Scientist: What is the target?

Colleague: A zinc-ribbon domain-containing protein from an Armatimonadota bacterium, possibly just one domain of it. The site spans a largely hydrophobic helical surface and neighbouring strands and loops.

Scientist: Here is the target sequence: MANPSGGPGVLTFFCPRCYAENRQEDEQCRSCGARLDEESGDYVERLIRFSLHHPVPSIPPMAAETLGQIGDKRAVEPLMEMLSTSEEPGLLEAAAEALGRLKDDRAVPALHALLQRGTLPARMNAVVALGRIGGDEASRVLEEVAASDPSERVREEAKSISAWRRQAYGR

And the starting 68-residue minibinder, our first parent: RRRRRRRLRAAFRKMRREYREYARRNGDGSSPRAFDYFYYDIFYFFALFVRVAYGMSRDEVARLLRRQ

Computed backbone of the complex, before any changes:
């Protein structure tokens, strides 16, 4: 009574071209012949195009987290877009964290903008992300936040990160 | 590790509930073709997530979701 395509714990692979179901070990799609080669490239495009915009509420934040863990910088601009267009607190938090993991300074203006409009948890994640990204612009934003954020907790986190970076990097 | 597994199972159950609610609101589950990939198999999307984000093996994912 095998159920190879749908049993619990069995992973299947959907073709990136035609969406037909294949087995994880398959090298080519059984339906359209497309190659099912490396996981990282096809995953990133599908996460960006479909999962970040998915109507099931838990999926977009998890997609953002996954993109941050993968580390592919193709996710930087899509995640910045999420920061500017979404009002969902969970997605804003996850996108800010993911941008910090990606360590690309293109994200600094978007994280700065989030600090102007976000909830306390989103602003905390933005501060941490700026610390991970680093650089002169990120440092300038952190100094501004340390002086002016309405939350003492956010101000202290920004100060702590700035102090830690000076200790570790001499500036 | 036990706290991570409990948290992930809770997240899976929440996602499954949200999927069922979305499917109910949209009738027979028909949706734009761009979204069909994830609607037909919420289980496999979650498996991809935990493999990539947490480095779980296929066997670990199977054990994680066995009673779901």
């Amino acid at each position: 009574m095998a159920n190879p395509s749908g049993g619990p714990g069995v992973l299947t692979f959907f073709c990136p071209r035609c969406y037909a179901e294949n087995r994880q070990e398959d090298e080519q799609c059984r339906s359209c012949g497309a190659r099912l080669d490396e996981e990282s490239g096809d995953y990133v495009e599908r996460l960006i195009r479909f999962s970040l915009h998915h109507p099931v509420p838990s999926i977009p934040p998890m997609a953002a987290e996954t993109l941050g863990q993968i580390g592919d910088k193709r996710a930087v601009e899509p995640l910045m877009e999420m920061l500017s267009t979404s009002e969902e607190p969970g997605l804003l938090e996850a996108a800010a964290e993911a941008l910090g993991r990606l360590k690309d300074d293109r994200a600094v203006p978007a994280l700065h903008a989030l600090l102007q409009r976000g909830t306390l948890p989103a602003r905390m994640n933005a501060v941490v992300a700026l610390g991970r990204i680093g650089g002169d612009e990120a440092s300038r934003v952190l100094e501004e936040v340390a002086a002016s954020d309405p939350s003492e907790r956010v101000r202290e986190e920004a100060k702590s990160i700035s102090a830690w970076r000076r200790q570790a990097y001499g500036r | 590790r036990r706290r991570r597994r409990r948290r992930l199972r809770a997240a899976f159950r929440k996602m499954r509930r949200e999927y069922r609610e979305y499917a109910r609101r949209n009738g027979d589950g028909s949706s734009p073709r761009a979204f069909d990939y994830f609607y037909y198999d919420i289980f496999y999307f979650f498996a991809l997530f935990v493999r990539v984000a947490y480095g779980m093996s296929r066997d670990e994912v199977a054990r994680l979701l066995r009673r779901q």

Colleague: All structures and outcomes here come from prediction, not measurement. The binder's first helix lies against target Pro55 to Met62, while its second reaches target Phe14, Tyr43, Met62 and Thr66.

Scientist: Do the binder mutations Tyr22 to Asn, Tyr44 to Trp, Phe45 to Met and Phe46 to Pro damage binding?

Colleague: They do; predicted binding suffers badly, and no reliable pose emerges. The original rings all rested on the target, Phe45 against its Ile59 and Phe46 against its Met62. Proline may disrupt the second helix, but its effect isn't isolated.

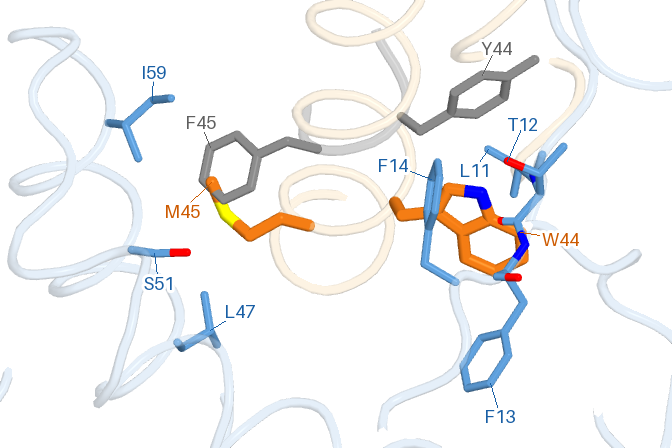
Tyr44 to Trp and Phe45 to Met on the parent's pose, with old side chains gray, new ones orange and target residues, including Phe14 and Ile59, blue. Dashes in these pictures mark polar contacts in a single prediction; the text counts only contacts that most of the models share.

Scientist: Any benefit from Asp41 to Ser?

Colleague: Yes, a predicted benefit, and this becomes the parent. Aspartate grazed target Thr12 and Phe14; serine grazes target Tyr19. The binder shifts, bringing its Leu48 onto target Leu47. Removing a charge beside a hydrophobic surface may allow closer seating.

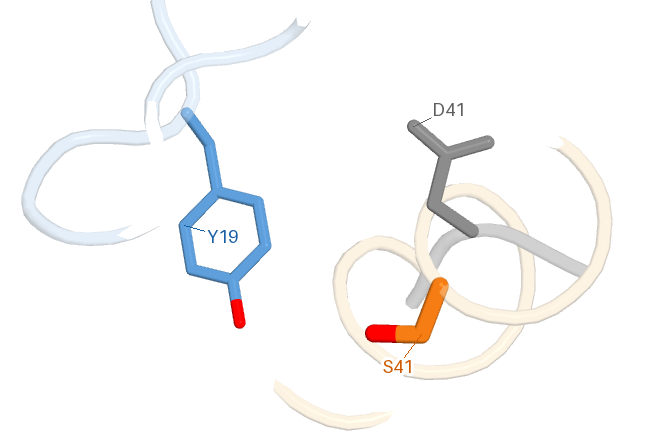
Asp41 to Ser, with target Tyr19.

Scientist: How does binding shift with Tyr40 to Arg, Tyr44 to Trp, Leu48 to Thr and Ala53 to Leu?

Colleague: Upward in the model, so all are kept. Position 40 leaves target Phe14, while position 44 moves from target Phe13 to Tyr43, Arg46 and Leu47. Thr48 keeps leucine's partners, and Leu53 lies against target Glu65, Thr66 and Gln69, where alanine hardly reached. Binder Ser41 also hydrogen-bonds to target His54. Fuller packing may explain the shared gain.

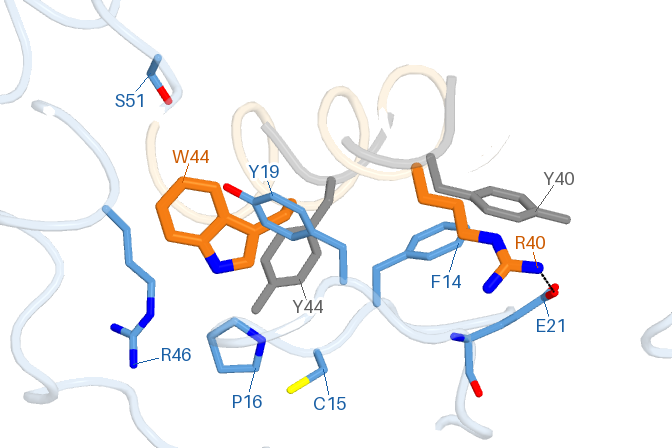
Tyr44 to Trp and Tyr40 to Arg, with target Phe14, Tyr19 and Arg46.

Scientist: Do Arg40 to Val and Leu53 to Tyr hurt?

Colleague: They do; predicted binding falls sharply. Val40 picks up target Phe14, but Tyr53 keeps only target Gln69, and binder Trp44 loses target Leu47. A rigid ring may fit this spot less well than leucine.

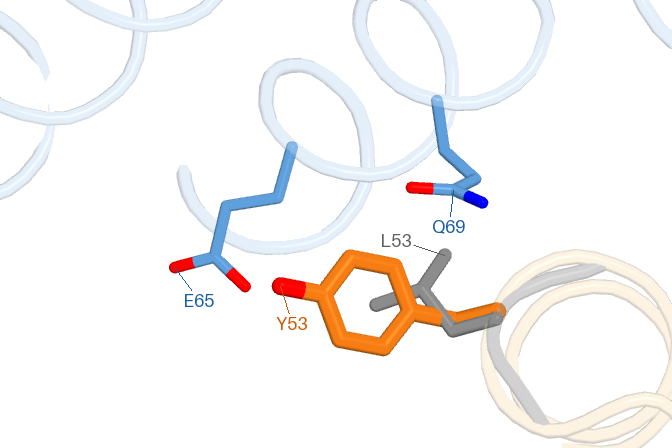
Leu53 to Tyr, with target Glu65 and Gln69.

Scientist: Anything gained from Ser57 to Lys and Arg66 to Leu?

Colleague: No predicted benefit or harm, so the parent stays. Both are loop positions that lacked lasting target contact. Leu66 now meets target Val10, and binder Arg51 forms a salt bridge with target Glu38, but these additions apparently matter little.

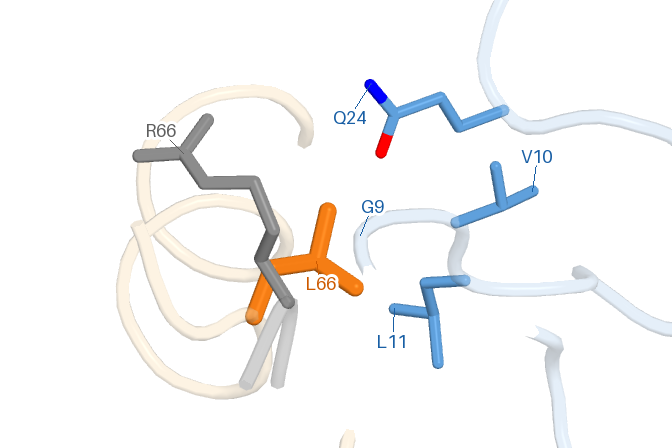
Arg66 to Leu, with target Val10 and Leu11.

Scientist: Which way does binding go with Glu18 to Trp, Phe35 to Val, Ser41 to Leu and Arg51 to Ile?

Colleague: Steeply downward in the prediction, with no trustworthy pose. Phe35 and Arg51 had little or no contact, but Glu18 hydrogen-bonded to target Ser58, backbone included, and Ser41 to target His54. Their bulky hydrophobic replacements probably cannot preserve those bonds.

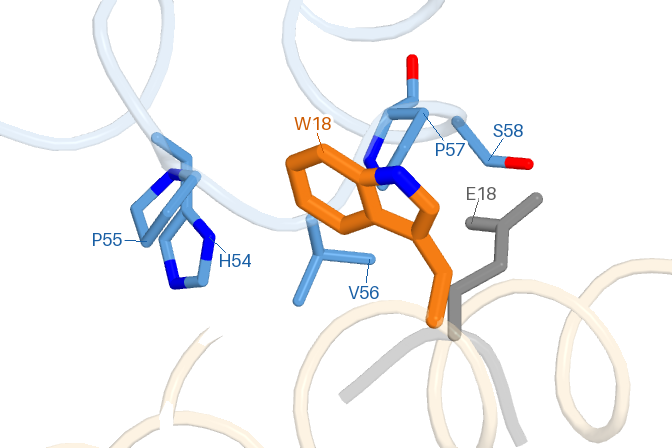
Glu18 to Trp on the parent's pose, with target Val56, Pro57 and Ser58.

Scientist: Is there damage from Tyr37 to Ala, Arg40 to Glu and Arg58 to Leu?

Colleague: There is; modelled binding suffers and the pose moves. Position 37 stays clear, Glu40 brushes target Leu11, and position 58 loses a faint touch on target Glu39. These contacts explain little, though losing positive charge near target glutamates might matter.

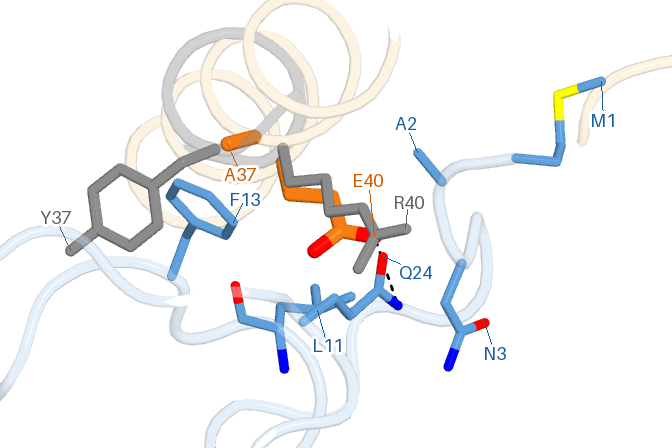
Arg40 to Glu and Tyr37 to Ala, with target Leu11, Phe13 and Gln24.

Scientist: Any benefit from Phe43 to Ser, Phe49 to Trp, Leu65 to Phe and Arg66 to Tyr?

Colleague: None; the set is a predicted liability. Trp49 keeps target Met62 and adds a hydrogen bond to target Glu65. Previously uninvolved positions reach target Phe14 (Ser43) and Leu11 (Tyr66 and, faintly, Phe65) in a shifted pose. The contacts don't account for the loss.

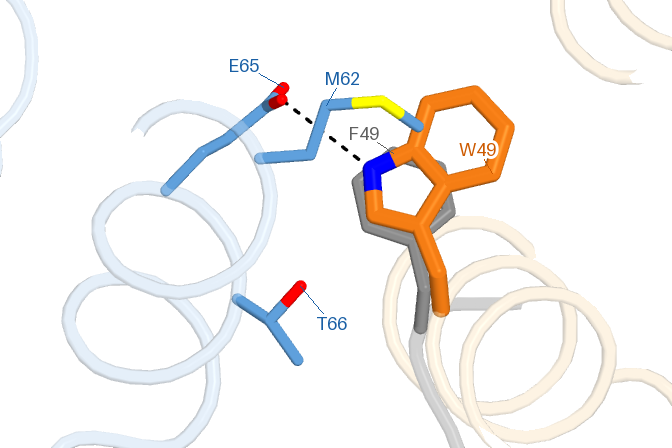
Phe49 to Trp, with target Met62, Glu65 and Thr66.

Scientist: How does binding respond to Phe12 to Trp, Tyr19 to Ala and Phe49 to Tyr?

Colleague: It rises in the model, giving a new parent. Position 12 stays off the target, and Ala19 largely gives up target Val56. Tyr49 keeps target Met62 while packing against and hydrogen-bonding to target Glu65. A hydroxyl suits that polar edge, though tryptophan's similar bond came without a gain.

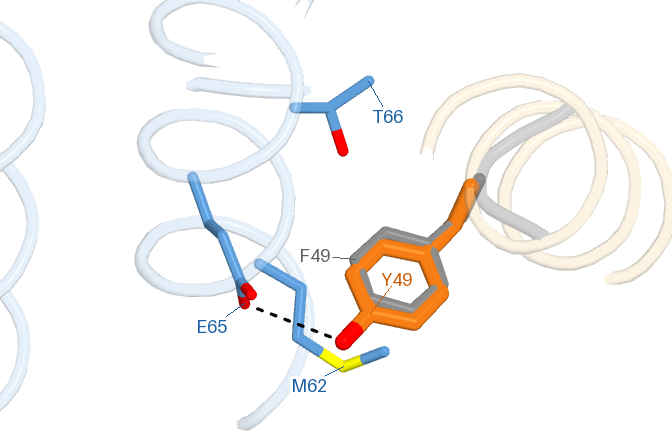
Phe49 to Tyr, with target Met62, Glu65 and Thr66.

Scientist: Do Ala19 to Asn, Arg33 to Asn, Tyr37 to Asn and Phe45 to Trp impair binding?

Colleague: They do, severely, by prediction. Asn19 packs against target Val56, while Asn33 and Asn37 make no lasting contact. Phe45 nestled among target Leu47, Ser51, Ile59, Met62 and Ala63. Tryptophan hydrogen-bonds to Ser51 but retains only that residue and Ile59, suggesting it is too large for the pocket.

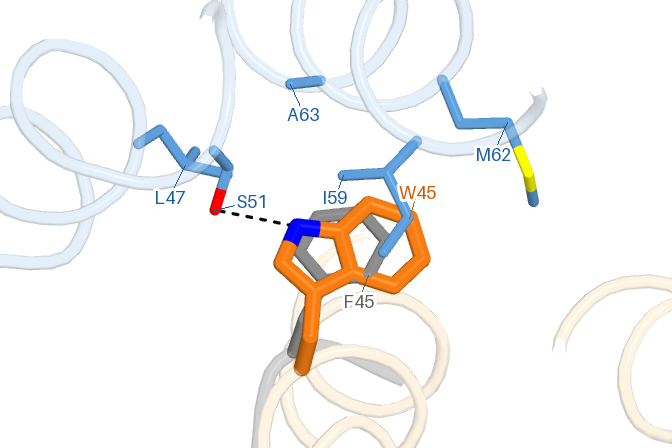
Phe45 to Trp, with target Leu47, Ser51, Ile59, Met62 and Ala63.

Scientist: Any help from Lys14 to Leu, Phe38 to Tyr, Arg40 to Leu and Arg51 to Tyr?

Colleague: No, predicted binding weakens. Leu14 cannot make lysine's hydrogen bond to target Ser58, and Tyr38 leaves target His54 and Val56. Binder Phe46 also loses target Met62. Leu40 and Tyr51 gain target Phe14 and Tyr43 respectively, apparently too little compensation.

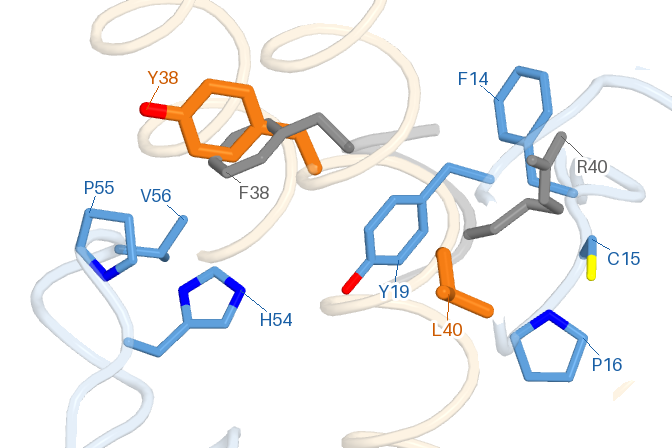
Arg40 to Leu and Phe38 to Tyr, with target Phe14, His54 and Val56.

Scientist: Does binding shift with Tyr37 to Ala and Trp44 to Ala?

Colleague: Not appreciably in the model, so the parent stays. Position 44 loses target Tyr43, Arg46 and Leu47, but the binder resettles, with Ala37 on target Phe13 and Tyr22 on target Leu11. Such new contacts may offset the missing ring.

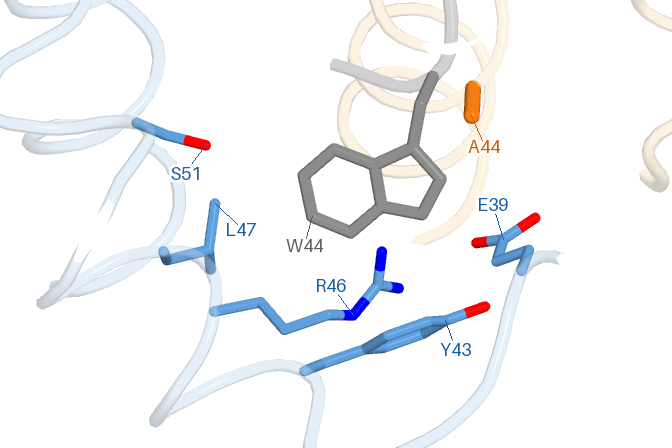
Trp44 to Ala, with target Tyr43, Arg46 and Leu47.

Scientist: Are Met15 to Phe and Ala34 to Val harmful?

Colleague: They are; expected binding drops. Position 34 remains uninvolved. Phe15 adds target Ser58 to methionine's Ile59 and Met62, but binder Phe46 loses target Met62, and Tyr49 stops packing against target Glu65. The stiffer ring may crowd its neighbours.

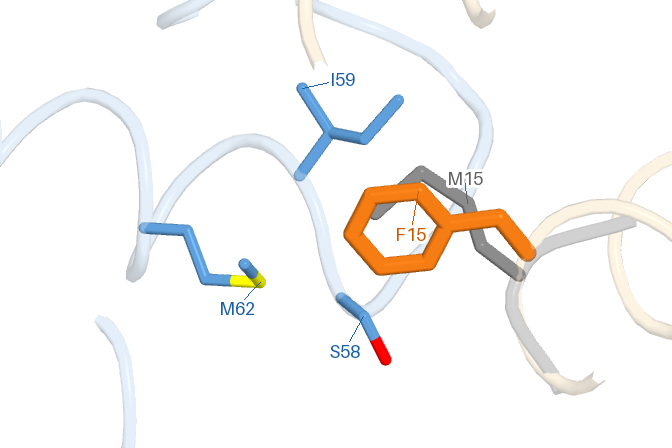
Met15 to Phe, with target Ser58, Ile59 and Met62.

Scientist: Any benefit from Tyr37 to Ala alone?

Colleague: Neither benefit nor harm is predicted, and it isn't kept. Tyrosine only skimmed target Phe14, and alanine has no lasting contact. The ring looks dispensable, which points to positions 40 and 58 for the earlier loss alongside this mutation.

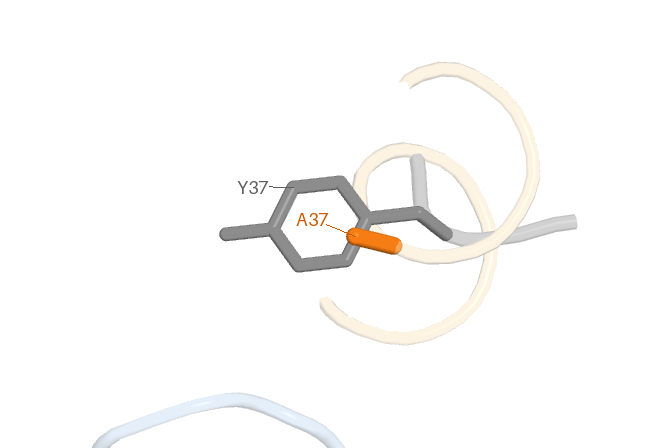
Tyr37 to Ala, with no target residue near enough to draw.

Scientist: What happens to binding with Glu18 to Thr, Ala19 to Ile, Tyr37 to Thr and Ile42 to Tyr?

Colleague: It falls steeply in the prediction, leaving no dependable pose. Positions 19 and 37 had only glancing contacts. Threonine may be too short for glutamate's bonds to target Ser58, and tyrosine too bulky where Ile42 met target Ile59.

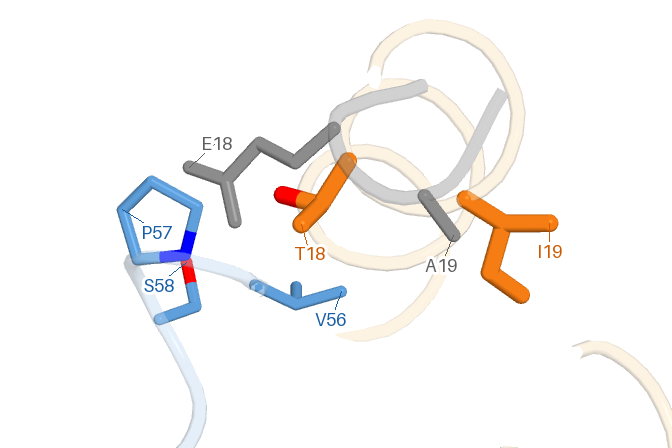
Glu18 to Thr and Ala19 to Ile on the parent's pose, with target Val56, Pro57 and Ser58.

Scientist: Does Leu65 to Val damage binding?

Colleague: It doesn't; predicted binding is stable, and the parent stays. The pose moves, but neither side chain at this third-helix position engages the target.

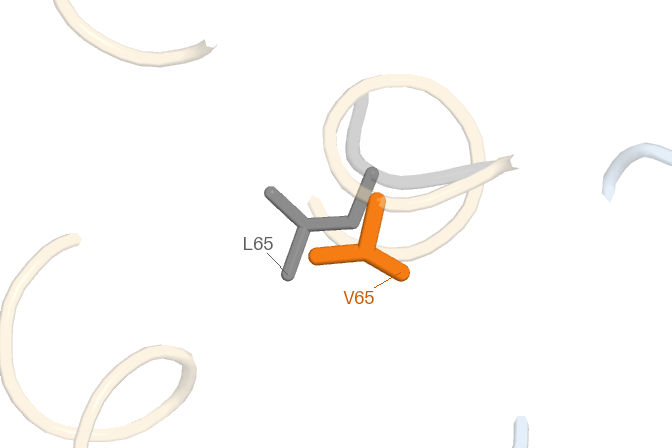
Leu65 to Val, with no target residue in drawing range.

Scientist: Any gain from Ala34 to Gly and Arg58 to Asn?

Colleague: No gain and no harm in the model, so neither is kept. Both positions lacked steady contact, and Asn58 merely brushes target Leu11 and Phe13.

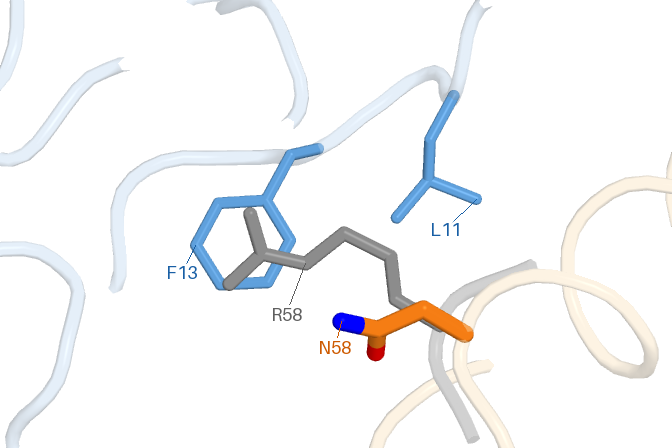
Arg58 to Asn, with target Leu11 and Phe13.

Scientist: How does binding move with Tyr39 to Trp and Ile42 to Val?

Colleague: Upward, by prediction, and both are kept. Trp39 reaches target Pro4, whereas tyrosine had no steady partner. Val42 trades packing on target Ile59 for light touches there and on His54 and Val56. As the pose shifts, binder Met15 gains target Ser58. Either ring-on-proline packing or the smaller valine could be responsible.

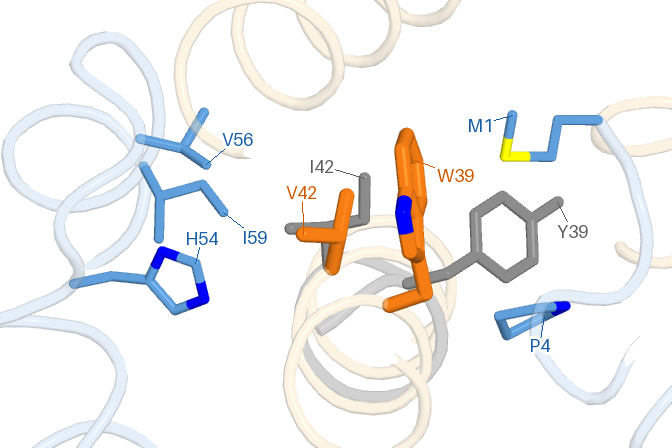
Ile42 to Val and Tyr39 to Trp, with target Pro4, His54, Val56 and Ile59.

Scientist: Which design is best overall?

Colleague: That last variant, which has a confidently modelled interface and is predicted to bind far better than the start: RRRRRRRLRAAWRKMRREAREYARRNGDGSSPRAFDYFWRSVFWFFATYVRVLYGMSRDEVARLLRRQ

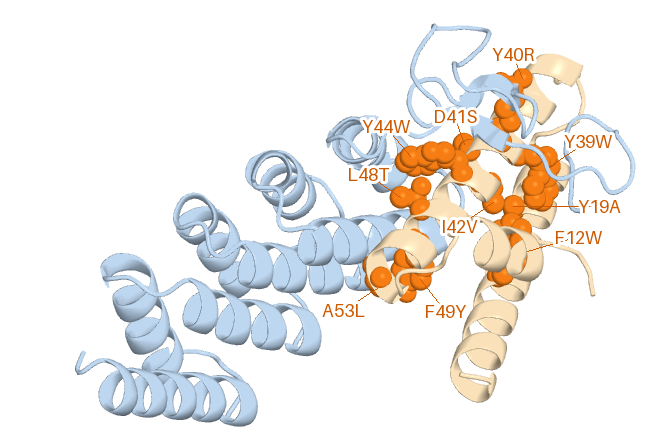
The final complex, with the target pale blue, the binder pale orange and side chains that differ from the start as orange spheres.

Scientist: So what does this target want?

Colleague: The predictions favor binder Phe45 in the pocket between target Leu47 and Met62, with Met15, Phe46 and Tyr49 also covering Met62. Binder Val52 and Leu53 supply aliphatic packing around target Thr66 and Gln69. Hydrogen-bonding side chains suit positions 14 and 18, facing target Ser58, and a small uncharged serine suits position 41, facing target His54.

Binder Phe38 rests on target His54 and Val56, and Trp39 on target Pro4. Arg40, Phe43 and Trp44 end up covering target Phe14, though Trp44 seemed replaceable in an earlier parent. Binder positions 37 and 65 appear tolerant.

With the caveat that these came in groups, the predictions argue against proline within the second helix, replacing Glu18, aspartate at 41, and bulkier rings at 15, 45 or 53.